Nanobody design against a YCII-related domain-containing protein

The nanobody covers one face of a helix on the target, a YCII-related domain-containing protein from Chitinibacteraceae, and reaches a neighbouring strand and loop. The helix offers an arginine and a histidine near one end, then a mostly nonpolar stretch of leucines and alanines. The structures and binding effects described here may be plausible, but all are computed and none is measured.

Target sequence: MRYIVRFHDRPDTAALRHEVLAAHLAWLEQHRDQVLVAGSLWPEAAERAEGGLWIVEADSEAAIRDWMQTDPFWTCGLRASVEIFRWRKAFPERNVAV

Starting nanobody sequence: QVKLQESGGGLVQPGGSLRLSCASSVPITSFFAMGWYRQAPGKQRELVAGIESNGGLAYADSVKGRFTISRDDAKNTVFLQMNSLTTEDTAVYYCNAPRLAGGGIQEYWGQGTQVTVSS

Modelled complex:
């Protein structure tokens, strides 16, 4: 089942994010079968990321909440909150490289 | 083999300026981030400034407004402009760059350059 996971970051965390980024990217590589797409969210005028977005394949929201807790961005305290939604394509046959 | 080489350290008086350079033997566009760390005697190494390939910037609170990180992709070099130096900035400064290689994350470090702020 496909999900969207949206993170909101705590303020004043750019240095923390930089220090943890390598570990986070390594974690994403290890979970590439679940976290199919990952990226940072930038408000239009922002000079830094203020959140993250994943496209996830998982059995349930509860499963996502369970394994996401080992993400270094989560364990270091960068993320203030998370929202998880089921997601479906409007055009099921359309495939776009993202 | 990836090599990072720092230069530009030295002795400077308080209030002075220095510009550090970190030259890479490979295109710096191959790294997802680059950063400057420093370590004073008896202290832990700390992040000074970082720049991500997507343009994100990070600064330690103690250097914000005084130091500026930048990159020149054509020269495969990252820079740290250090202004308004104080004795608390005395440390060995290290360049760091991680990338994806061989199915994992590989981190590279320079040998370090000494910065000494003394009257």
């Amino acid at each position: 089942m496909r999900y969207i996971v949206r993170f909101h970051d705590r303020p004043d965390t750019a240095a923390l994010r930089h220090e943890v980024l390598a570990a986070h990217l390594a974690w994403l590589e290890q979970h590439r079968d679940q976290v199919l797409v990952a990226g940072s969210l930038w408000p239009e005028a922002a000079e830094r990321a203020e959140g993250g977005l994943w496209i996830v394949e998982a059995d349930s929201e509860a499963a996502i909440r369970d394994w996401m807790q080992t993400d270094p961005f989560w364990t270091c305290g960068l993320r203030a909150s998370v929202e998880i939604f089921r997601w479906r394509k409007a055009f099921p046959e359309r495939n776009v490289a993202v | 083999q990836v090599k990072l080489q720092e230069s530009g350290g030295g002795l400077v008086q308080p209030g002075g300026s220095l510009r550090l350079s970190c030259a890479s033997s490979v295109p710096i566009t191959s790294f997802f981030a680059m950063g400057w760390y420093r370590q004073a005697p008896g202290k832990q190494r700390e992040l000074v400034a970082g720049i991500e390939s997507n343009g994100g910037l990070a600064y330690a609170d103690s250097v914000k407004g005084r130091f500026t990180i930048s990159r020149d992709d054509a020269k495969n070099t990252v820079f740290l402009q250090m202004n308004s130096l104080t004795t608390e900035d005395t440390a060995v400064y290290y360049c760091n760059a991680p990338r994806l290689a061989g199915g994992g994350i590989q981190e590279y470090w320079g040998q370090g350059t000494q910065v000494t702020v003394s009257s």

Residues are numbered sequentially along each chain, without an antibody numbering scheme. At the start, the binder's CDR1 residue F32 lies against target L21, A22 and L25, and its framework residue L47 against target A15, H18 and E19. In CDR2, E52 forms a salt bridge with target R17 and touches L21, N54 rests on target W42, and A58 meets target A14 and H18. In CDR3, I105 covers target A22 and A26. Every change is made in the binder, and each mutant is built from and compared with the baseline, the best design so far.

The first mutant combines G to R at position 35 with I to L at position 105, and is a far poorer predicted binder. In the baseline, G35 in CDR1 just grazes target H18, while I105 lies on target A22 and A26. The mutant has no reliable placement on the target. Arginine adds much more bulk than the swap of one leucine isomer for another, so crowding near H18 is a plausible cause, though the two changes are not separated.

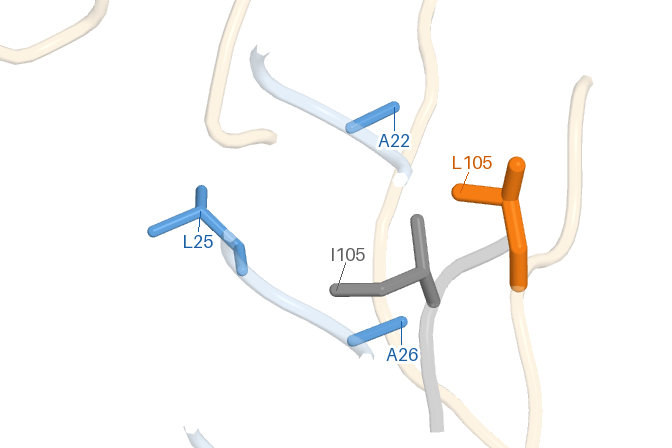
I to L at position 105 beside target A22, L25 and A26, with the old side chain gray, the new one orange and target residues blue. Dashes in these pictures mark polar contacts in a single prediction; a bond that most other predictions lack is treated as absent in the text.

Pairing G to L at position 35 with G to D at position 56 also gives a far poorer predicted binder. G56 in CDR2 originally skims target W42 and E47, but the mutant's position is too uncertain to assign new contacts. A large uncharged side chain at 35 fares like the charged one, which points tentatively to size.

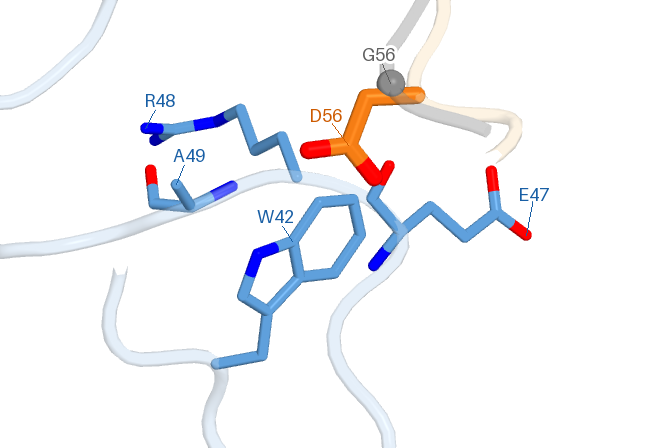
G to D at position 56, laid onto the baseline pose, with target W42, E47, R48 and A49.

With G to S at position 55 and G to V at position 56, the mutant is a poorer predicted binder. Both CDR2 glycines lie at the edge of target W42 and E47. S55 keeps no consistent contact, while V56 settles against W42. The added packing does not explain the loss, but valine's branched side chain may restrict the backbone of this turn.

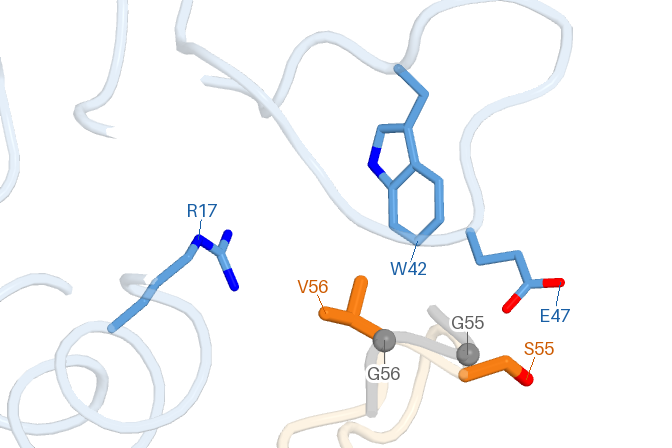
G to V at position 56 and G to S at position 55, with target R17, W42 and E47.

The mutant carrying E to R at position 52 and L to D at position 57 is a poorer predicted binder, and its placement is uncertain. E52 normally pairs with target R17, so arginine would put like charges together. L57, also in CDR2, only brushes target A14 and E47, and aspartate there could repel E47. Either mismatch may contribute.

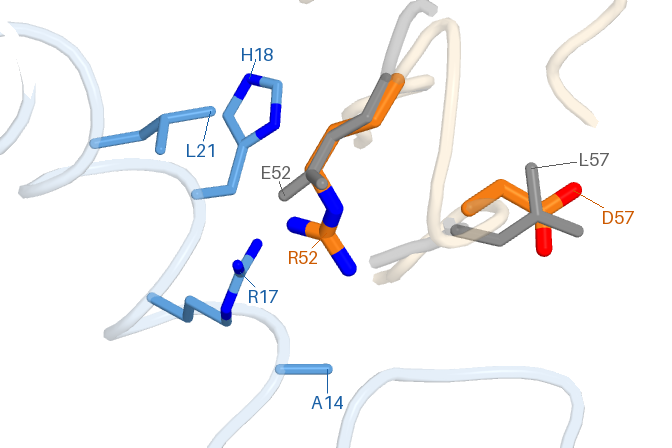
E to R at position 52 and L to D at position 57, laid onto the baseline pose, with target A14, R17, H18 and L21.

Changing L to Q at position 57 and L to Y at position 100 yields neither a better nor a poorer predicted binder. Q57 stays marginal, near target A14, E47 and now R48. In CDR3, Y100 reaches target E29, where leucine had no consistent contact. The extra reach brings no net gain, and the starting design remains the baseline.

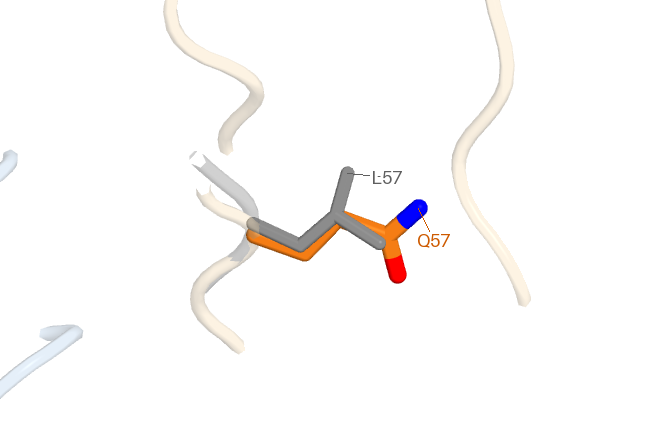
L to Q at position 57, with no target residue close enough to be drawn.

M to F at position 34, together with E to Y at position 52, makes a far poorer predicted binder. M34 in CDR1 has only glancing contact with target H18, whereas E52 supplies the salt bridge to target R17. No dependable pose emerges. Tyrosine is bulkier than glutamate and lacks its charge, making position 52 the likelier source of the loss.

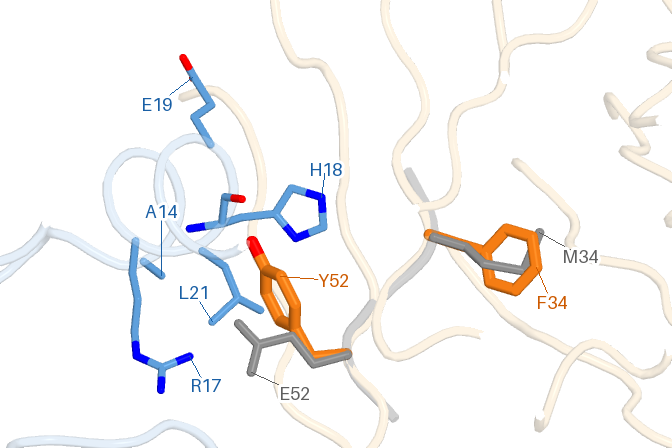
E to Y at position 52 and M to F at position 34, laid onto the baseline pose, with target R17, H18 and L21.

A mutant with L to I at position 57 and G to K at position 104 is a better predicted binder. I57 brushes target A14 and E47 just as leucine does, and CDR3 position 104 has no lasting target contact before or after. The contacts do not explain the gain. Both changes enter the baseline.

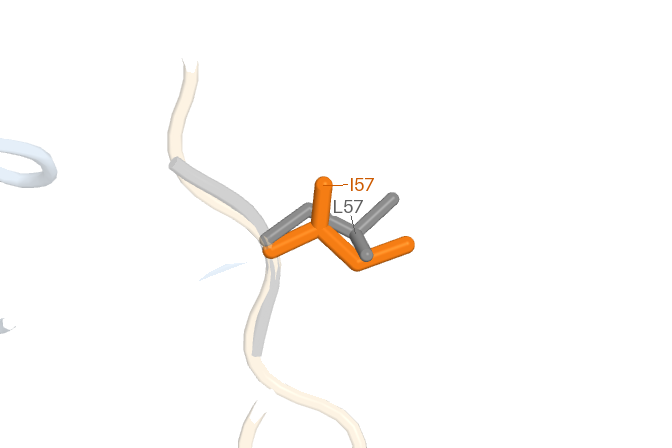
L to I at position 57, with no target residue close enough to be drawn.

On its own, G to N at position 50 produces a far poorer predicted binder. G50 in CDR2 lightly touches target H18, and with asparagine the nanobody finds no reliable pose. Here the effect belongs to one change. Glycine has no side chain, and that absence probably leaves the room H18 needs.

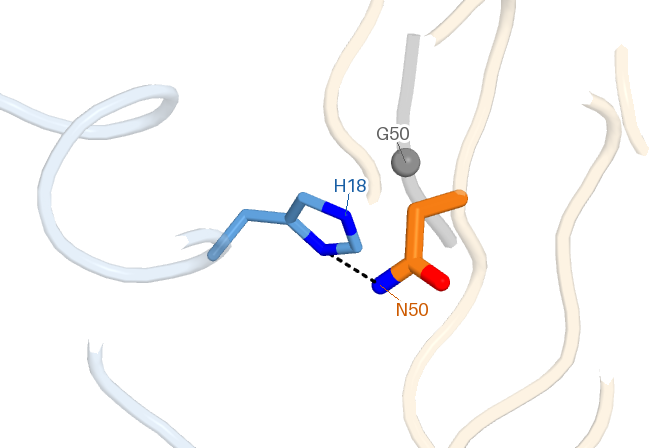
G to N at position 50, with target H18.

The single change G to S at position 55 leaves a comparable predicted binder and is not kept. Serine skims target W42 much as glycine does. Its tolerance here suggests that V56 was behind the earlier loss with this change, although the baseline now differs.

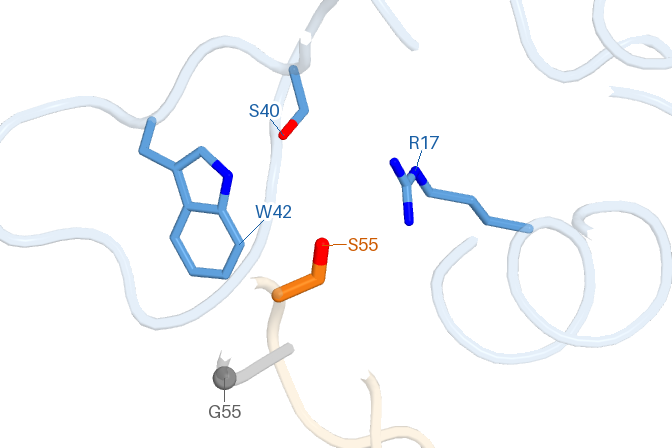
G to S at position 55, with target R17, S40 and W42.

Combining G to S at position 50 and P to N at position 98 results in a far poorer predicted binder, with no trustworthy placement. In the baseline, G50 borders target H18 and the CDR3 residue P98 rests on target A22. Even serine may be too large at 50, but replacing proline with a polar residue on a nonpolar patch could also be costly.

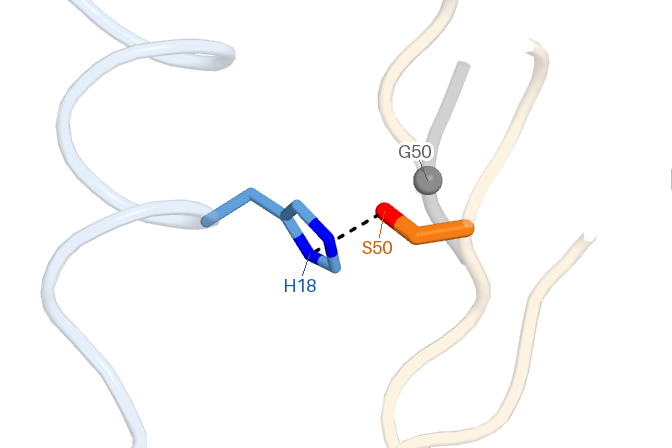
G to S at position 50, with target H18.

Q to R at position 106 gives a better predicted binder. Neither side chain holds a contact with the target from this CDR3 position, so direct contacts offer no explanation. Like K104, arginine adds positive charge, which might suit the target's acidic residues at a distance or alter the loop's shape. R106 joins the baseline.

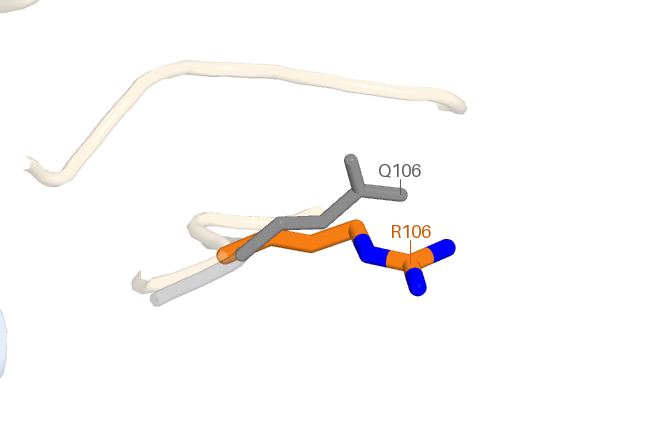
Q to R at position 106, with no target residue close enough to be drawn.

The mutant with A to T at position 33 and Y to F at position 59 is a poorer predicted binder. In CDR1, A33 only grazes target H18 and L21, while T33 presses on both and hydrogen bonds to H18. Position 59 in CDR2 remains at the fringe of target A15. The new bond may not repay tighter crowding around H18, though losing the tyrosine hydroxyl could matter too.

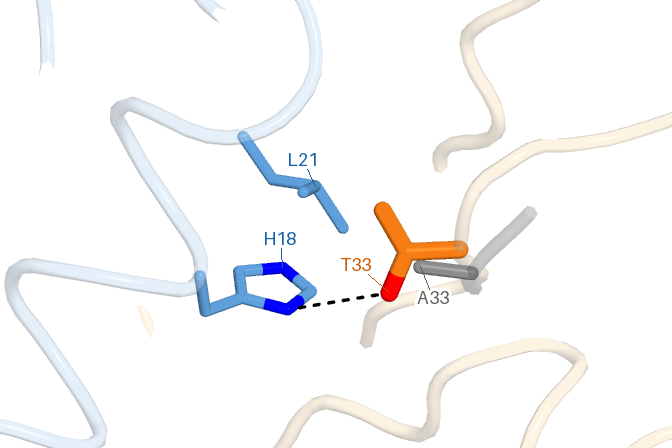
A to T at position 33, with target H18 and L21.

With G to V at position 35 and I to V at position 57, the result is a far poorer predicted binder. V35 still only grazes target H18, and V57 stays peripheral, near target A14, H18 and E47. Elsewhere, binder E52 and A58 now lean on H18, and E52 loses its packing on target L21. This rearrangement suggests that bulk at 35 shifts how the helix sits.

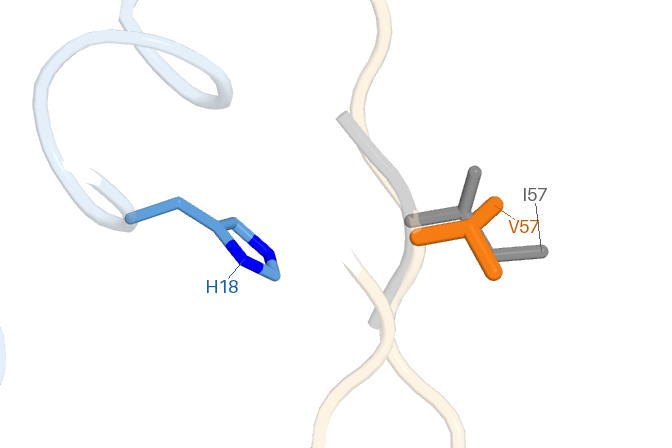
I to V at position 57, with target H18.

M to Y at position 34 plus I to L at position 57 makes an equally good predicted binder, and the baseline stays. Y34 hydrogen bonds to target H18 through the backbone, while L57 brushes target A14 and E47. An aromatic residue can apparently fit at 34, which strengthens the suspicion that Y52 was the problem when paired with F34.

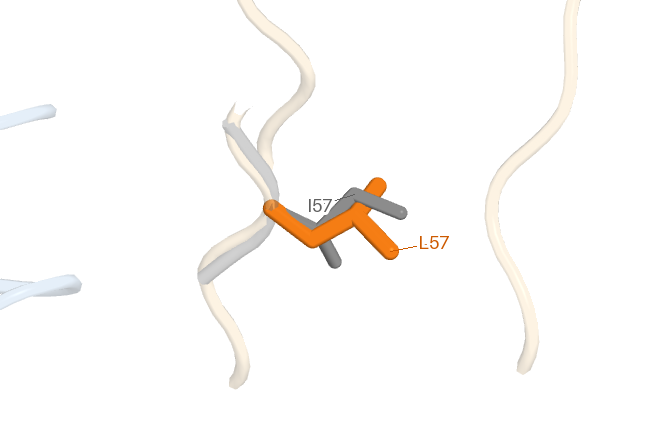
I to L at position 57, with no target residue close enough to be drawn.

Changing F to H at position 32 and P to F at position 98 creates a better predicted binder. H32 keeps the contact that F32 has with target L25. F98 spreads across target L21, A22 and L25, where proline reaches only A22, and binder E107 loses its contact with A22. Broader coverage of the nonpolar patch is a plausible reason for the gain, but neither change is tested alone. Both are carried forward.

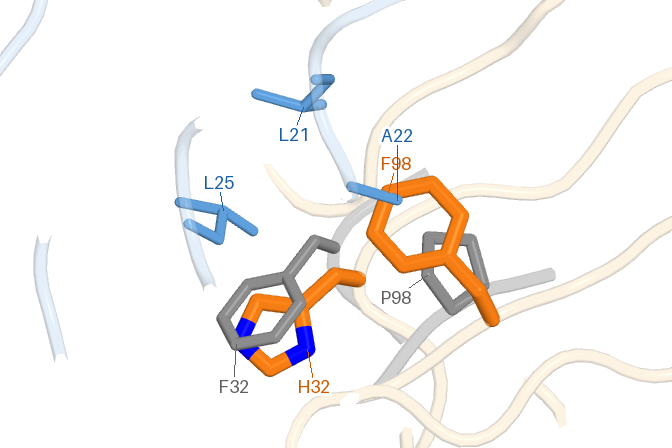
P to F at position 98 and F to H at position 32, with target L21, A22 and L25.

The mutant pairing G to D at position 56 with L to I at position 100 is about as good a predicted binder as the baseline, and is not adopted. Where glycine skims target W42, D56 packs against W42 and R48 and forms a salt bridge with target R17. L100 by now rests on target E29, and I100 extends this to A22, L25 and A26. Binder G103 also gains backbone hydrogen bonds to target E29 and Q30. These additions bring no net benefit, for reasons the contacts leave unclear. The tolerance of D56 does point to L35 as the trouble in their earlier pairing.

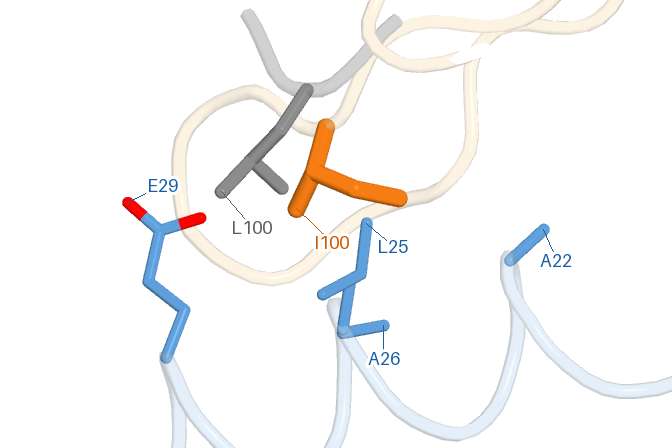
L to I at position 100, with target A22, L25, A26 and E29.

G to E at position 35 with I to M at position 105 gives a far poorer predicted binder. E35 hydrogen bonds to target H18, binder A58 gains contact with H18, and M105 adds target L25 to the A22 and A26 that isoleucine covers. Despite these contacts, the outcome matches every other replacement of G35, consistent with a space too tight for a side chain.

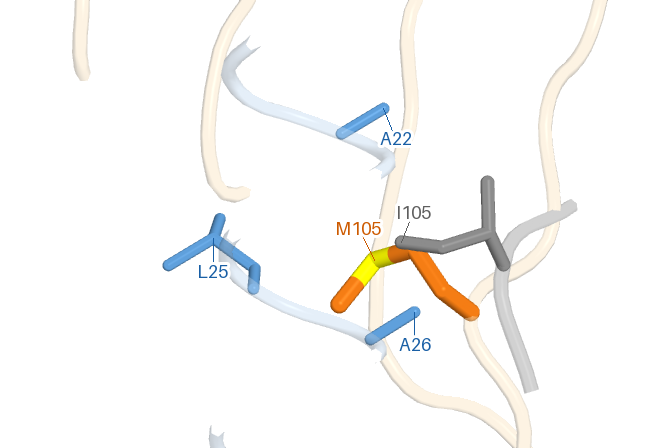
I to M at position 105, with target A22, L25 and A26.

A mutant with E to Y at position 52 and L to R at position 100 is a far poorer predicted binder and has no dependable pose. Arginine could in principle pair with target E29, which L100 touches, but tyrosine removes the charge that pairs E52 with target R17. The repeated loss with Y52 suggests that this salt bridge matters.

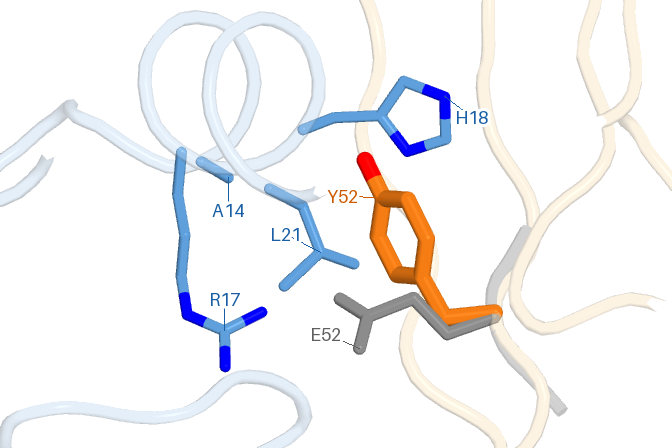
E to Y at position 52, laid onto the baseline pose, with target A14, R17, H18 and L21.

The best design overall carries F to H at position 32, L to I at position 57, P to F at position 98, G to K at position 104 and Q to R at position 106. It is a far better predicted binder than the start, with moderate confidence in the modelled interface.

Final nanobody sequence: QVKLQESGGGLVQPGGSLRLSCASSVPITSFHAMGWYRQAPGKQRELVAGIESNGGIAYADSVKGRFTISRDDAKNTVFLQMNSLTTEDTAVYYCNAFRLAGGKIREYWGQGTQVTVSS

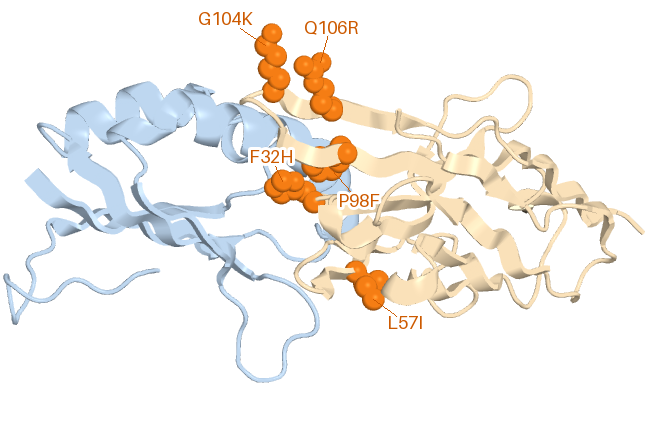
The final complex, with the target pale blue, the binder pale orange and side chains that differ from the start as orange spheres.

The predictions favor a binder that covers the helix with nonpolar side chains and meets target R17 with an acidic one. Binder F98 lies across target L21, A22 and L25, flanked by H32 on L25, I105 on A22 and A26, and L100 on E29. Toward the other end, binder L47 covers target A15, H18 and E19, the small A58 sits on A14, and E52 pairs with R17 while touching L21. Positive residues at binder positions 104 and 106 accompany gains without steady contact, though only R106 is tested alone.

The predictions argue against adding bulk around target H18 at binder positions 35 and 50, where glycine fares best, and possibly at 33. They also disfavor replacing E52 with a basic or aromatic residue, and perhaps valine at 56. The evidence is most direct at position 50, since the other changes come in pairs. On this surface, an extra hydrogen bond or packing contact is not enough by itself to make a better predicted binder.